# A minibinder against TusC

A binder for this site has to cover a chemically mixed surface, where hydrocarbon side chains lie among carboxylates, amides and the backbone of a β-strand. Each polar group it buries gives up water and needs another partner, while each nonpolar patch calls for a matching shape. The target is TusC, a sulfurtransferase complex subunit from an unclassified Gilvimarinus, and the binder is a 70-residue miniprotein. All structures and changes in binding described here are computational predictions, unconfirmed by measurement.

Target sequence: MSRILCVSRHAPYQTSHANDALDAVLAAGAFDQDIGLLLIDEGVWQLVTQQDAPYVGKKDLSKKLCALALYGIENIFVHEPSLQGRLLTRDSLCLDNVQLLTNKETRQLFDQYEQILSF

Starting binder: GEKTFIEYLIEKGYLERIGKKFILSNADFFSSLSPEYLLKFFIKLFKFLNNPDPSPPDFDDQLEFVEKVQ

This is the structural model for those sequences.
Amino acid sequence: MSRILCVSRHAPYQTSHANDALDAVLAAGAFDQDIGLLLIDEGVWQLVTQQDAPYVGKKDLSKKLCALALYGIENIFVHEPSLQGRLLTRDSLCLDNVQLLTNKETRQLFDQYEQILSF
Amino acid sequence: GEKTFIEYLIEKGYLERIGKKFILSNADFFSSLSPEYLLKFFIKLFKFLNNPDPSPPDFDDQLEFVEKVQ
Repeated sequence: MSRILCVSRHAPYQTSHANDALDAVLAAGAFDQDIGLLLIDEGVWQLVTQQDAPYVGKKDLSKKLCALALYGIENIFVHEPSLQGRLLTRDSLCLDNVQLLTNKETRQLFDQYEQILSF
Repeated sequence: GEKTFIEYLIEKGYLERIGKKFILSNADFFSSLSPEYLLKFFIKLFKFLNNPDPSPPDFDDQLEFVEKVQ
């Protein structure tokens, strides 16, 4: 079985790309497909709690993020330079069990996965 | 002949083969699909990625692909 890396690059508010990526990861979990999730670029905002955000789409995405562990999805990666460039740290993130990756580790991640789905 | 689901994604520029890997190049397509169709597409995509066609198309396949794009 090929290992598939899902790369999610978009903020949660302006397009459906973030939700589509999470739907793909949840579908893979339900079908026991080996999948990892990498949050990079604007995608890191998906893990940031925004208490003043009134939009319904944000609540749906947060529910899907919380569900990842229930579906046995443990390989969640975050590109650390994307956080640093936005003045975010691990303490900014609403999930504890994520792996922060350097640029070098991110390149190695692309080599470890046989297939890449970039959203 | 009837086009496969994967051939459609490649023709429309949503899925690209780069060496031995496939990259989803345009996810806007999925925003227009109902949840039921979206799930079906992901299942078909996972099955394909686990057993993709061998190696990139050879010369004959490339000629056929070019003719279809016109």

In the starting model, the binder's second strand runs along the target's C-terminal strand, and its third helix lies across a neighboring surface of helix and strand. Each mutant is made from, and compared with, the best design so far, called the reference. Mutations always refer to the binder.

## The third helix and the strand pairing

L45Q changes a leucine in the binder's third helix that rests against target Leu117. The mutant ranks lower than the reference. No reliable pose is obtained, so the glutamine's contacts are unknown, but an amide is probably a poor partner for the target's hydrocarbon side chain.

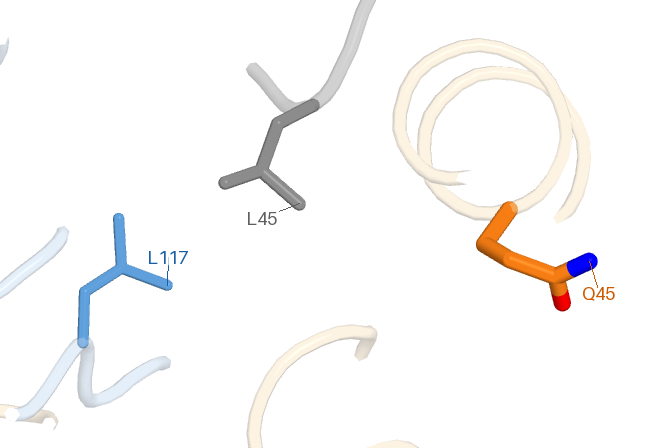
L45Q near target Leu117, with the mutant overlaid on the reference pose; in all close-ups the old side chain is gray, the new one orange and target residues blue. These views use one predicted model apiece and draw its polar contacts as dashes; the text counts only contacts that most of the models share.

In the binder's second strand, Ile23 only grazes target Ile116 and Ser118, and I23V shortens it by one carbon. The ranking is essentially unchanged. Valine still brushes Ile116, which suggests that the missing carbon contributes little. The starting design remains the reference.

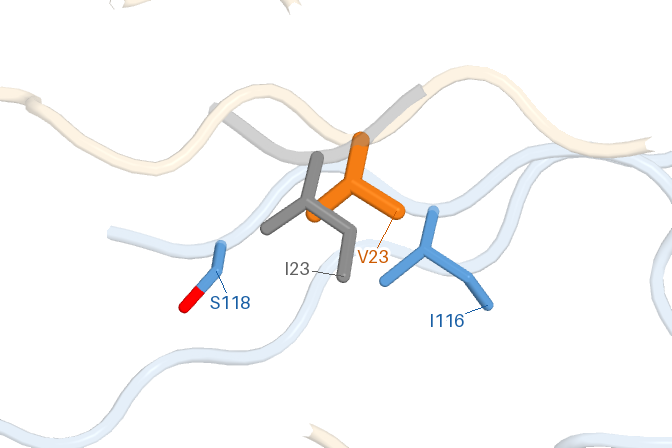
I23V with target Ile116 and Ser118.

K20T alters a binder loop residue in faint contact with target Glu114 and Gln115. The predicted effect is neutral. Threonine makes the same marginal contacts, so the lysine's charge seems to gain little from the nearby glutamate. The mutation is not kept.

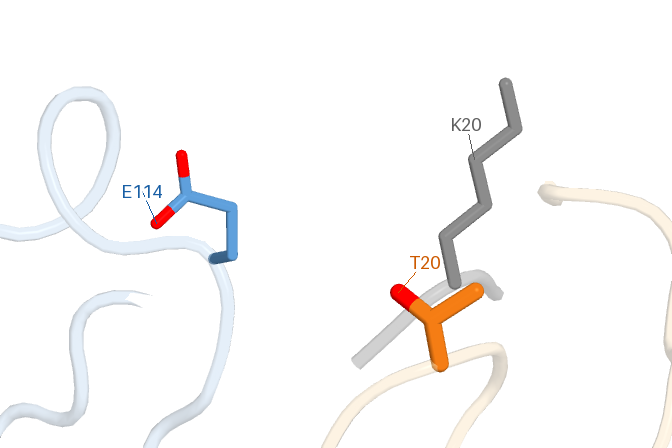
K20T with target Glu114.

Phe46, in the binder's third helix, nestles among target Ile4, Ala27, Ala28 and Gln33. F46L, which trades the ring for a smaller branched chain, underperforms in silico. The complex cannot be modelled with confidence. Since leucine is also hydrophobic, the likely problem is size or shape.

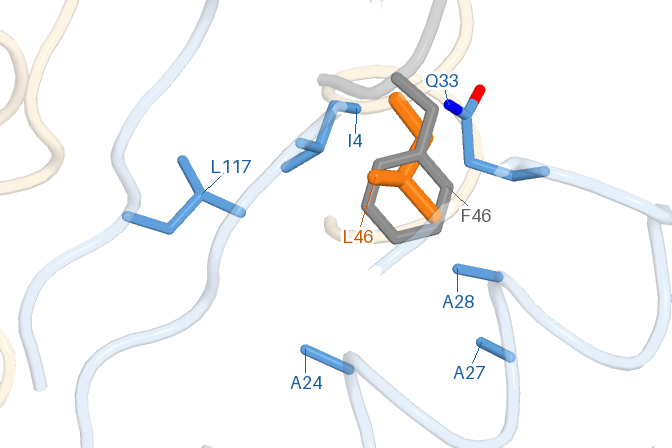
F46L with target Ile4, Ala24, Ala27, Ala28, Gln33 and Leu117.

One helical turn along, L49E replaces a leucine whose side chain meets target Ile4, Gln115 and Leu117 and whose backbone hydrogen-bonds to Ser2. This is expected to reduce affinity. The mutant's placement is uncertain, though stripping water from a carboxylate beside Ile4 and Leu117 would plausibly be costly.

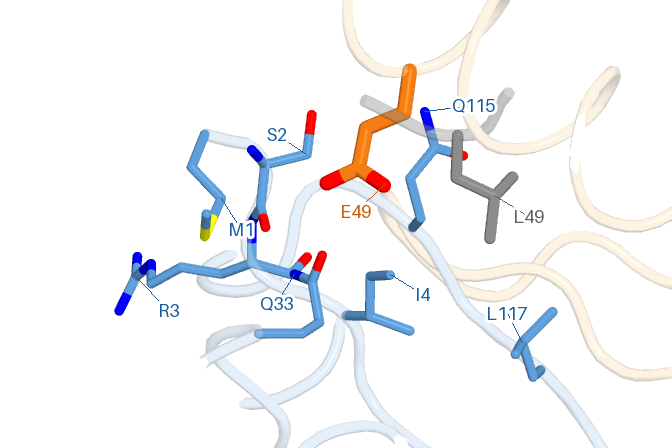
L49E overlaid on the reference pose, with target Met1, Ser2, Arg3, Ile4, Gln33, Gln115 and Leu117.

L24H puts an imidazole in the binder's second strand, where leucine lies against target Leu117 and Phe119. The mutant ranks about level with the reference and is not adopted. Histidine contacts Ser118 instead, hydrogen-bonding to its side chain and backbone. The backbone pairing with target Ile116 passes from binder Phe22 to Lys21 and Ile23, and binder Leu49 loses its bond to Ser2. The new polar contacts may roughly offset the lost nonpolar ones.

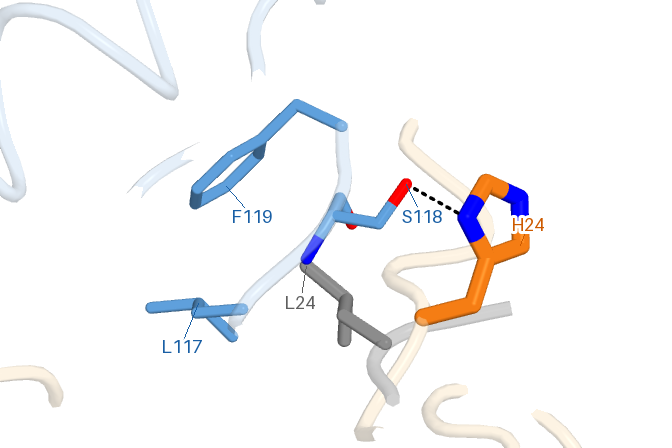
L24H with target Leu117, Ser118 and Phe119.

## The second helix

Binder Ser31 sits in the second helix, just within reach of target Ser16 and Asp20, and S31G removes its side chain. No appreciable change in affinity is predicted. Glycine stays near the same residues. Binder Ala27 loses touch with target His17, while Phe22 and Leu24 gain contacts with the target strand. The hydroxyl appears dispensable, and the reference stays as it is.

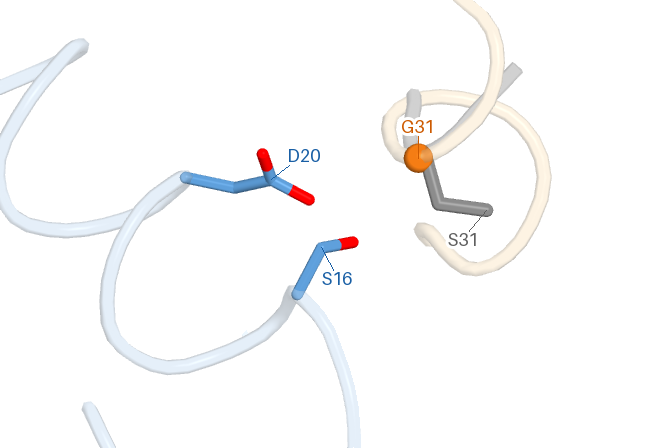
S31G with target Ser16 and Asp20.

## Around target Leu117 and Phe119

L49H returns to the binder leucine that adjoins target Ile4, Gln115 and Leu117. The predicted effect is negative, and no dependable binding mode emerges. Histidine can be uncharged, so read alongside L49E, this suggests that the position dislikes polarity more generally, or needs leucine's shape.

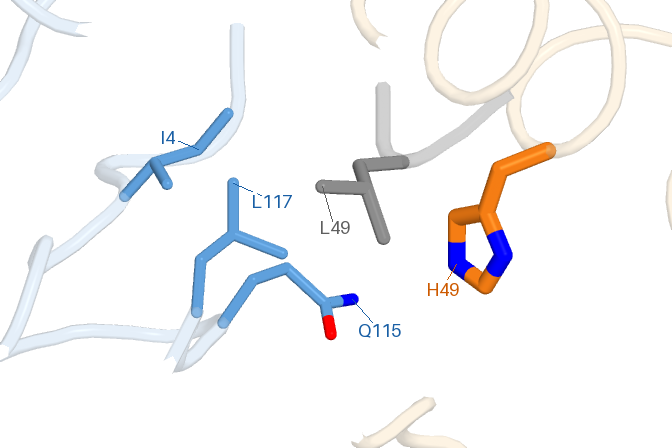
L49H overlaid on the reference pose, with target Ile4, Gln115 and Leu117.

With L45K, the binder leucine facing target Leu117 becomes a long, positively charged residue. The mutant ranks lower, again without a trustworthy pose. Lysine's methylene groups apparently cannot stand in for leucine. As with glutamine, a polar tip probably suits this nonpolar contact badly.

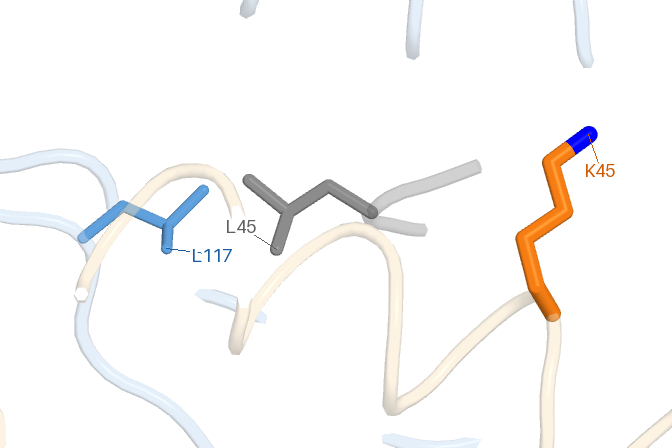
L45K overlaid on the reference pose, with target Leu117.

S25V changes a serine in the binder's second strand that has no stable contact with the target. It outperforms the reference in silico by a wide margin. Valine settles against target Leu117 and Phe119, and its backbone pairs with Ser118. Binder Lys21 and Ile23 take over the backbone pairing with Ile116 from Phe22, while Leu24 gives up its contact with Phe119. Valine's β-branched side chain favors strand geometry, so it likely both extends the shared sheet and covers nonpolar surface. This mutant becomes the reference.

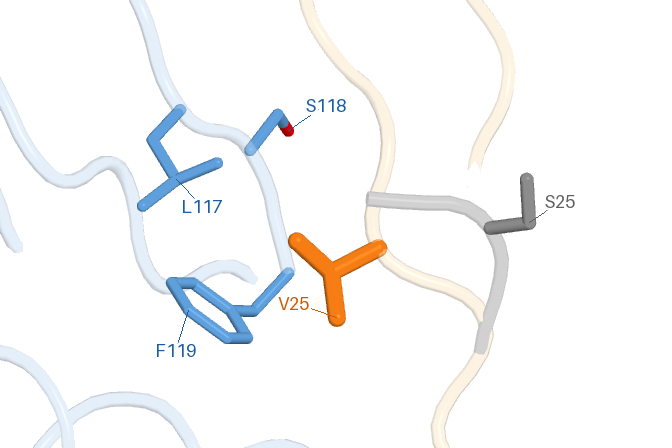
S25V with target Leu117, Ser118 and Phe119, the earlier binder overlaid on the new pose.

## The target's helical face and N-terminus

In the new reference, binder Phe46 touches target Ile4, Ala27, Ala28, Gln33 and Ile35. F46I is expected to reduce affinity sharply. Isoleucine keeps Ile4, Ala28 and Gln33 but misses Ala27 and Ile35, and the contact with target Asp20 shifts from binder Phe30 to Phe42. An aliphatic chain seems unable to span the hollow that the ring fills.

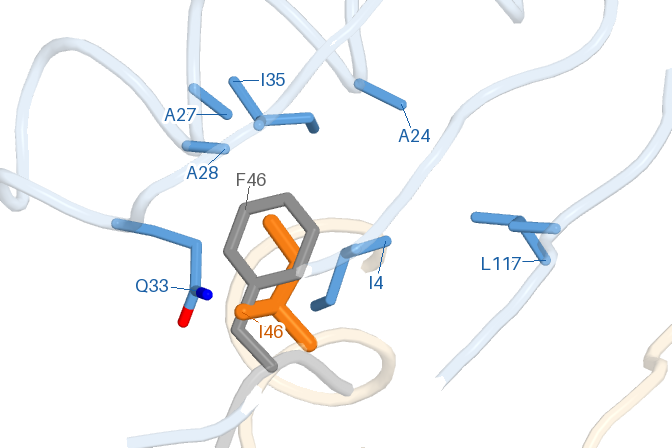
F46I with target Ile4, Ala24, Ala27, Ala28, Gln33, Ile35 and Leu117.

L38K/P56L combines two mutations. Binder Leu38, in the third helix, leans on target Asp23, while Pro56 lies in a loop with no lasting target contact. The double mutant ranks higher. Lys38 keeps the contact with Asp23 and forms salt bridges to Asp20 and Asp23, whereas Leu56 remains off the interface. The backbone pairing with target Ile116 also moves from binder Lys21 back to Phe22. Placing a cation against the carboxylates is the likeliest explanation, but neither mutation is tested alone. Both pass into the new reference.

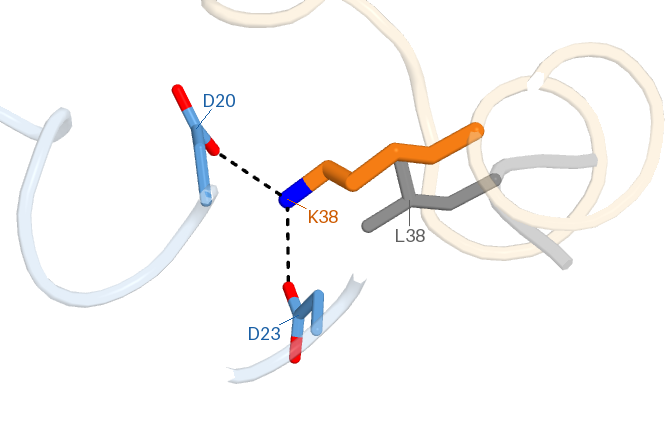
L38K with target Asp20 and Asp23.

K21R/N50L alters opposite ends of the contact with the target's strands. Binder Lys21, in a loop, hydrogen-bonds to the backbone of target Phe110 and Tyr113 and touches Glu114. Binder Asn50, in the third helix, contacts Met1 and hydrogen-bonds to Gln33 and the backbone of Ser2. The predicted effect is strongly negative. Arg21 retains the lysine's contacts and adds backbone pairing with Ile116, although binder Leu24 loses its pairing with Ile116 and Ser118. Leu50 meets Ile4 and Gln33, but its side chain cannot hydrogen-bond. Suspicion falls on the loss of the amide, though the two effects cannot be separated.

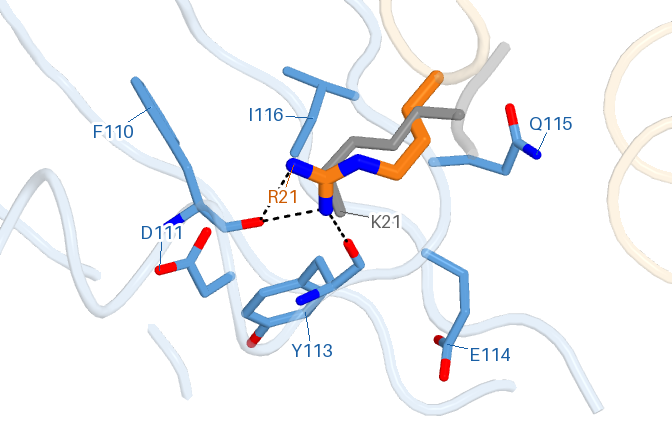
K21R with target Phe110, Asp111, Tyr113, Glu114, Gln115 and Ile116.

F46L is next made in the reference carrying Val25, Lys38 and Leu56, where the binder's ring contacts target Ile4, Ala27, Ala28, Phe31 and Gln33. It underperforms badly in silico. Leucine holds on to Ala28 alone. Further along the helix, binder Lys38 loses its salt bridge to Asp23, and Leu39 parts from Ala27. Together with the earlier mutants at position 46, this suggests that the ring fills the hollow and helps seat the whole helix.

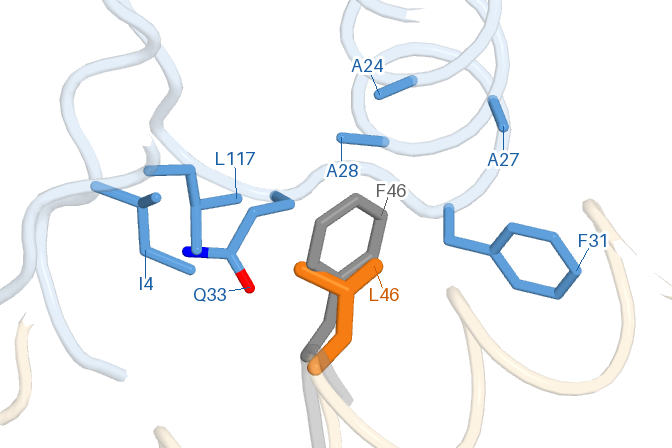
F46L with target Ile4, Ala24, Ala27, Ala28, Phe31, Gln33 and Leu117.

N50K changes only the binder asparagine that contacts target Met1 and bonds to Ser2 and Gln33. The mutant ranks far lower. Lysine merely skims Ser2, Phe31, Asp32 and Gln33, with no hydrogen bond or salt bridge. Binder Phe42 also loses target Ala27, and Leu49 loses a backbone bond to Gln115. Since leucine and lysine both forfeit the asparagine's bonds, the site probably favors a short amide that can both donate and accept.

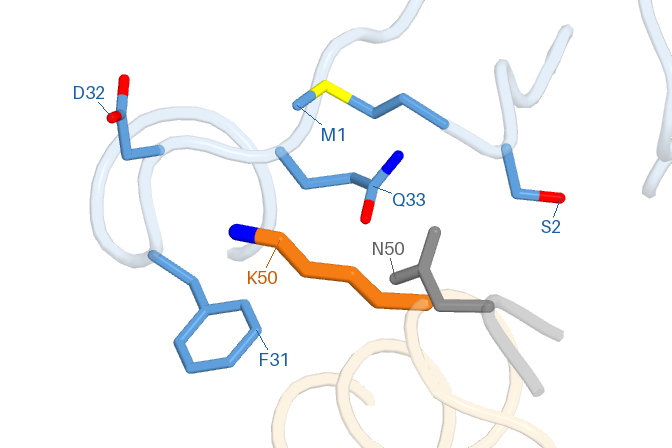
N50K with target Met1, Ser2, Phe31, Asp32 and Gln33.

## The edge of the target's C-terminal strand

Binder Ile23 now lies against target Ile116, and I23M makes it longer and unbranched. The mutation is expected to enhance affinity. Methionine reaches Leu117, and its backbone pairs with Ile116 and Ser118. Binder Lys21 also pairs with Ile116, while Phe22 and Leu24 cease to, and Arg17 and the backbone of Lys20 bond to Gln115. Shortening this residue to valine makes no difference in the starting design, so the gain may come from added reach and the rearranged pairing. The mutation is kept.

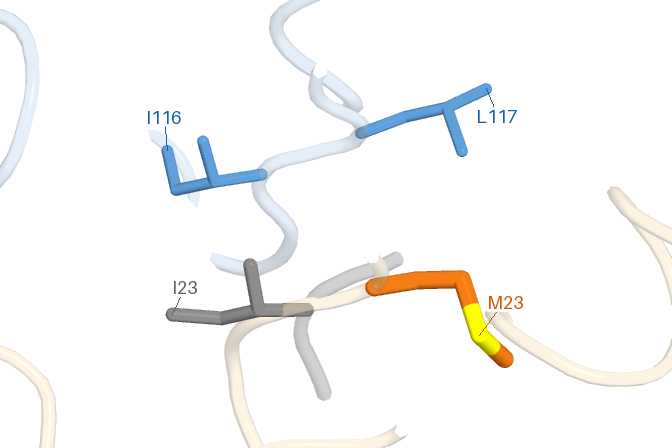
I23M with target Ile116 and Leu117.

## The resulting complex

The best design overall is S25V/L38K/P56L/I23M. It ranks far higher than the starting binder, and its interface is predicted with confidence.

Final binder: GEKTFIEYLIEKGYLERIGKKFMLVNADFFSSLSPEYKLKFFIKLFKFLNNPDPSLPDFDDQLEFVEKVQ

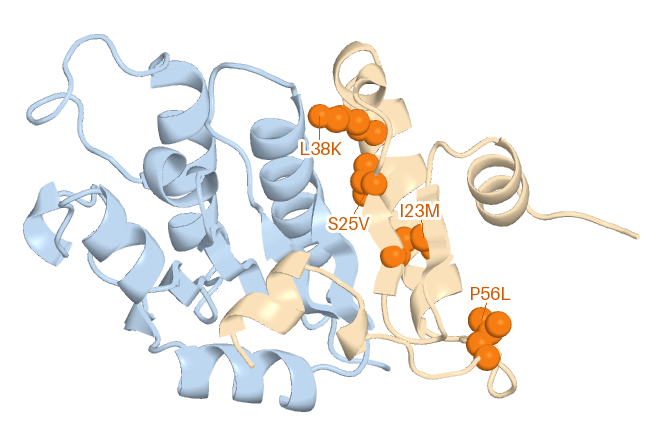
The whole final complex, with the target pale blue, the binder pale orange and side chains that differ from the start as orange spheres.

## What TusC asks of a binder

The predictions favor a strand that pairs with the backbone of target Ile116 and Ser118 and covers Leu117 and Phe119 with nonpolar side chains, here Val25 and Met23. Binder Lys21 adds hydrogen bonds to the backbone of Phe110 and Tyr113. Positions 20, 24 and 31 tolerate the substitutions tried in the starting design, without benefit.

On the binder's third helix, the models favor an aromatic ring at position 46 for the hollow around target Ile4, Ala27 and Ala28, leucines at 45 and 49 over Leu117 and Ile4, and asparagine at 50 to bond with Ser2 and Gln33. Lysine at 38 appears to suit target Asp20 and Asp23, although it is only tested together with Leu56. The changes to avoid, on these predictions, are polar or charged residues at 45 and 49, a smaller aliphatic residue at 46, and a replacement at 50 that gives up the amide's hydrogen bonds.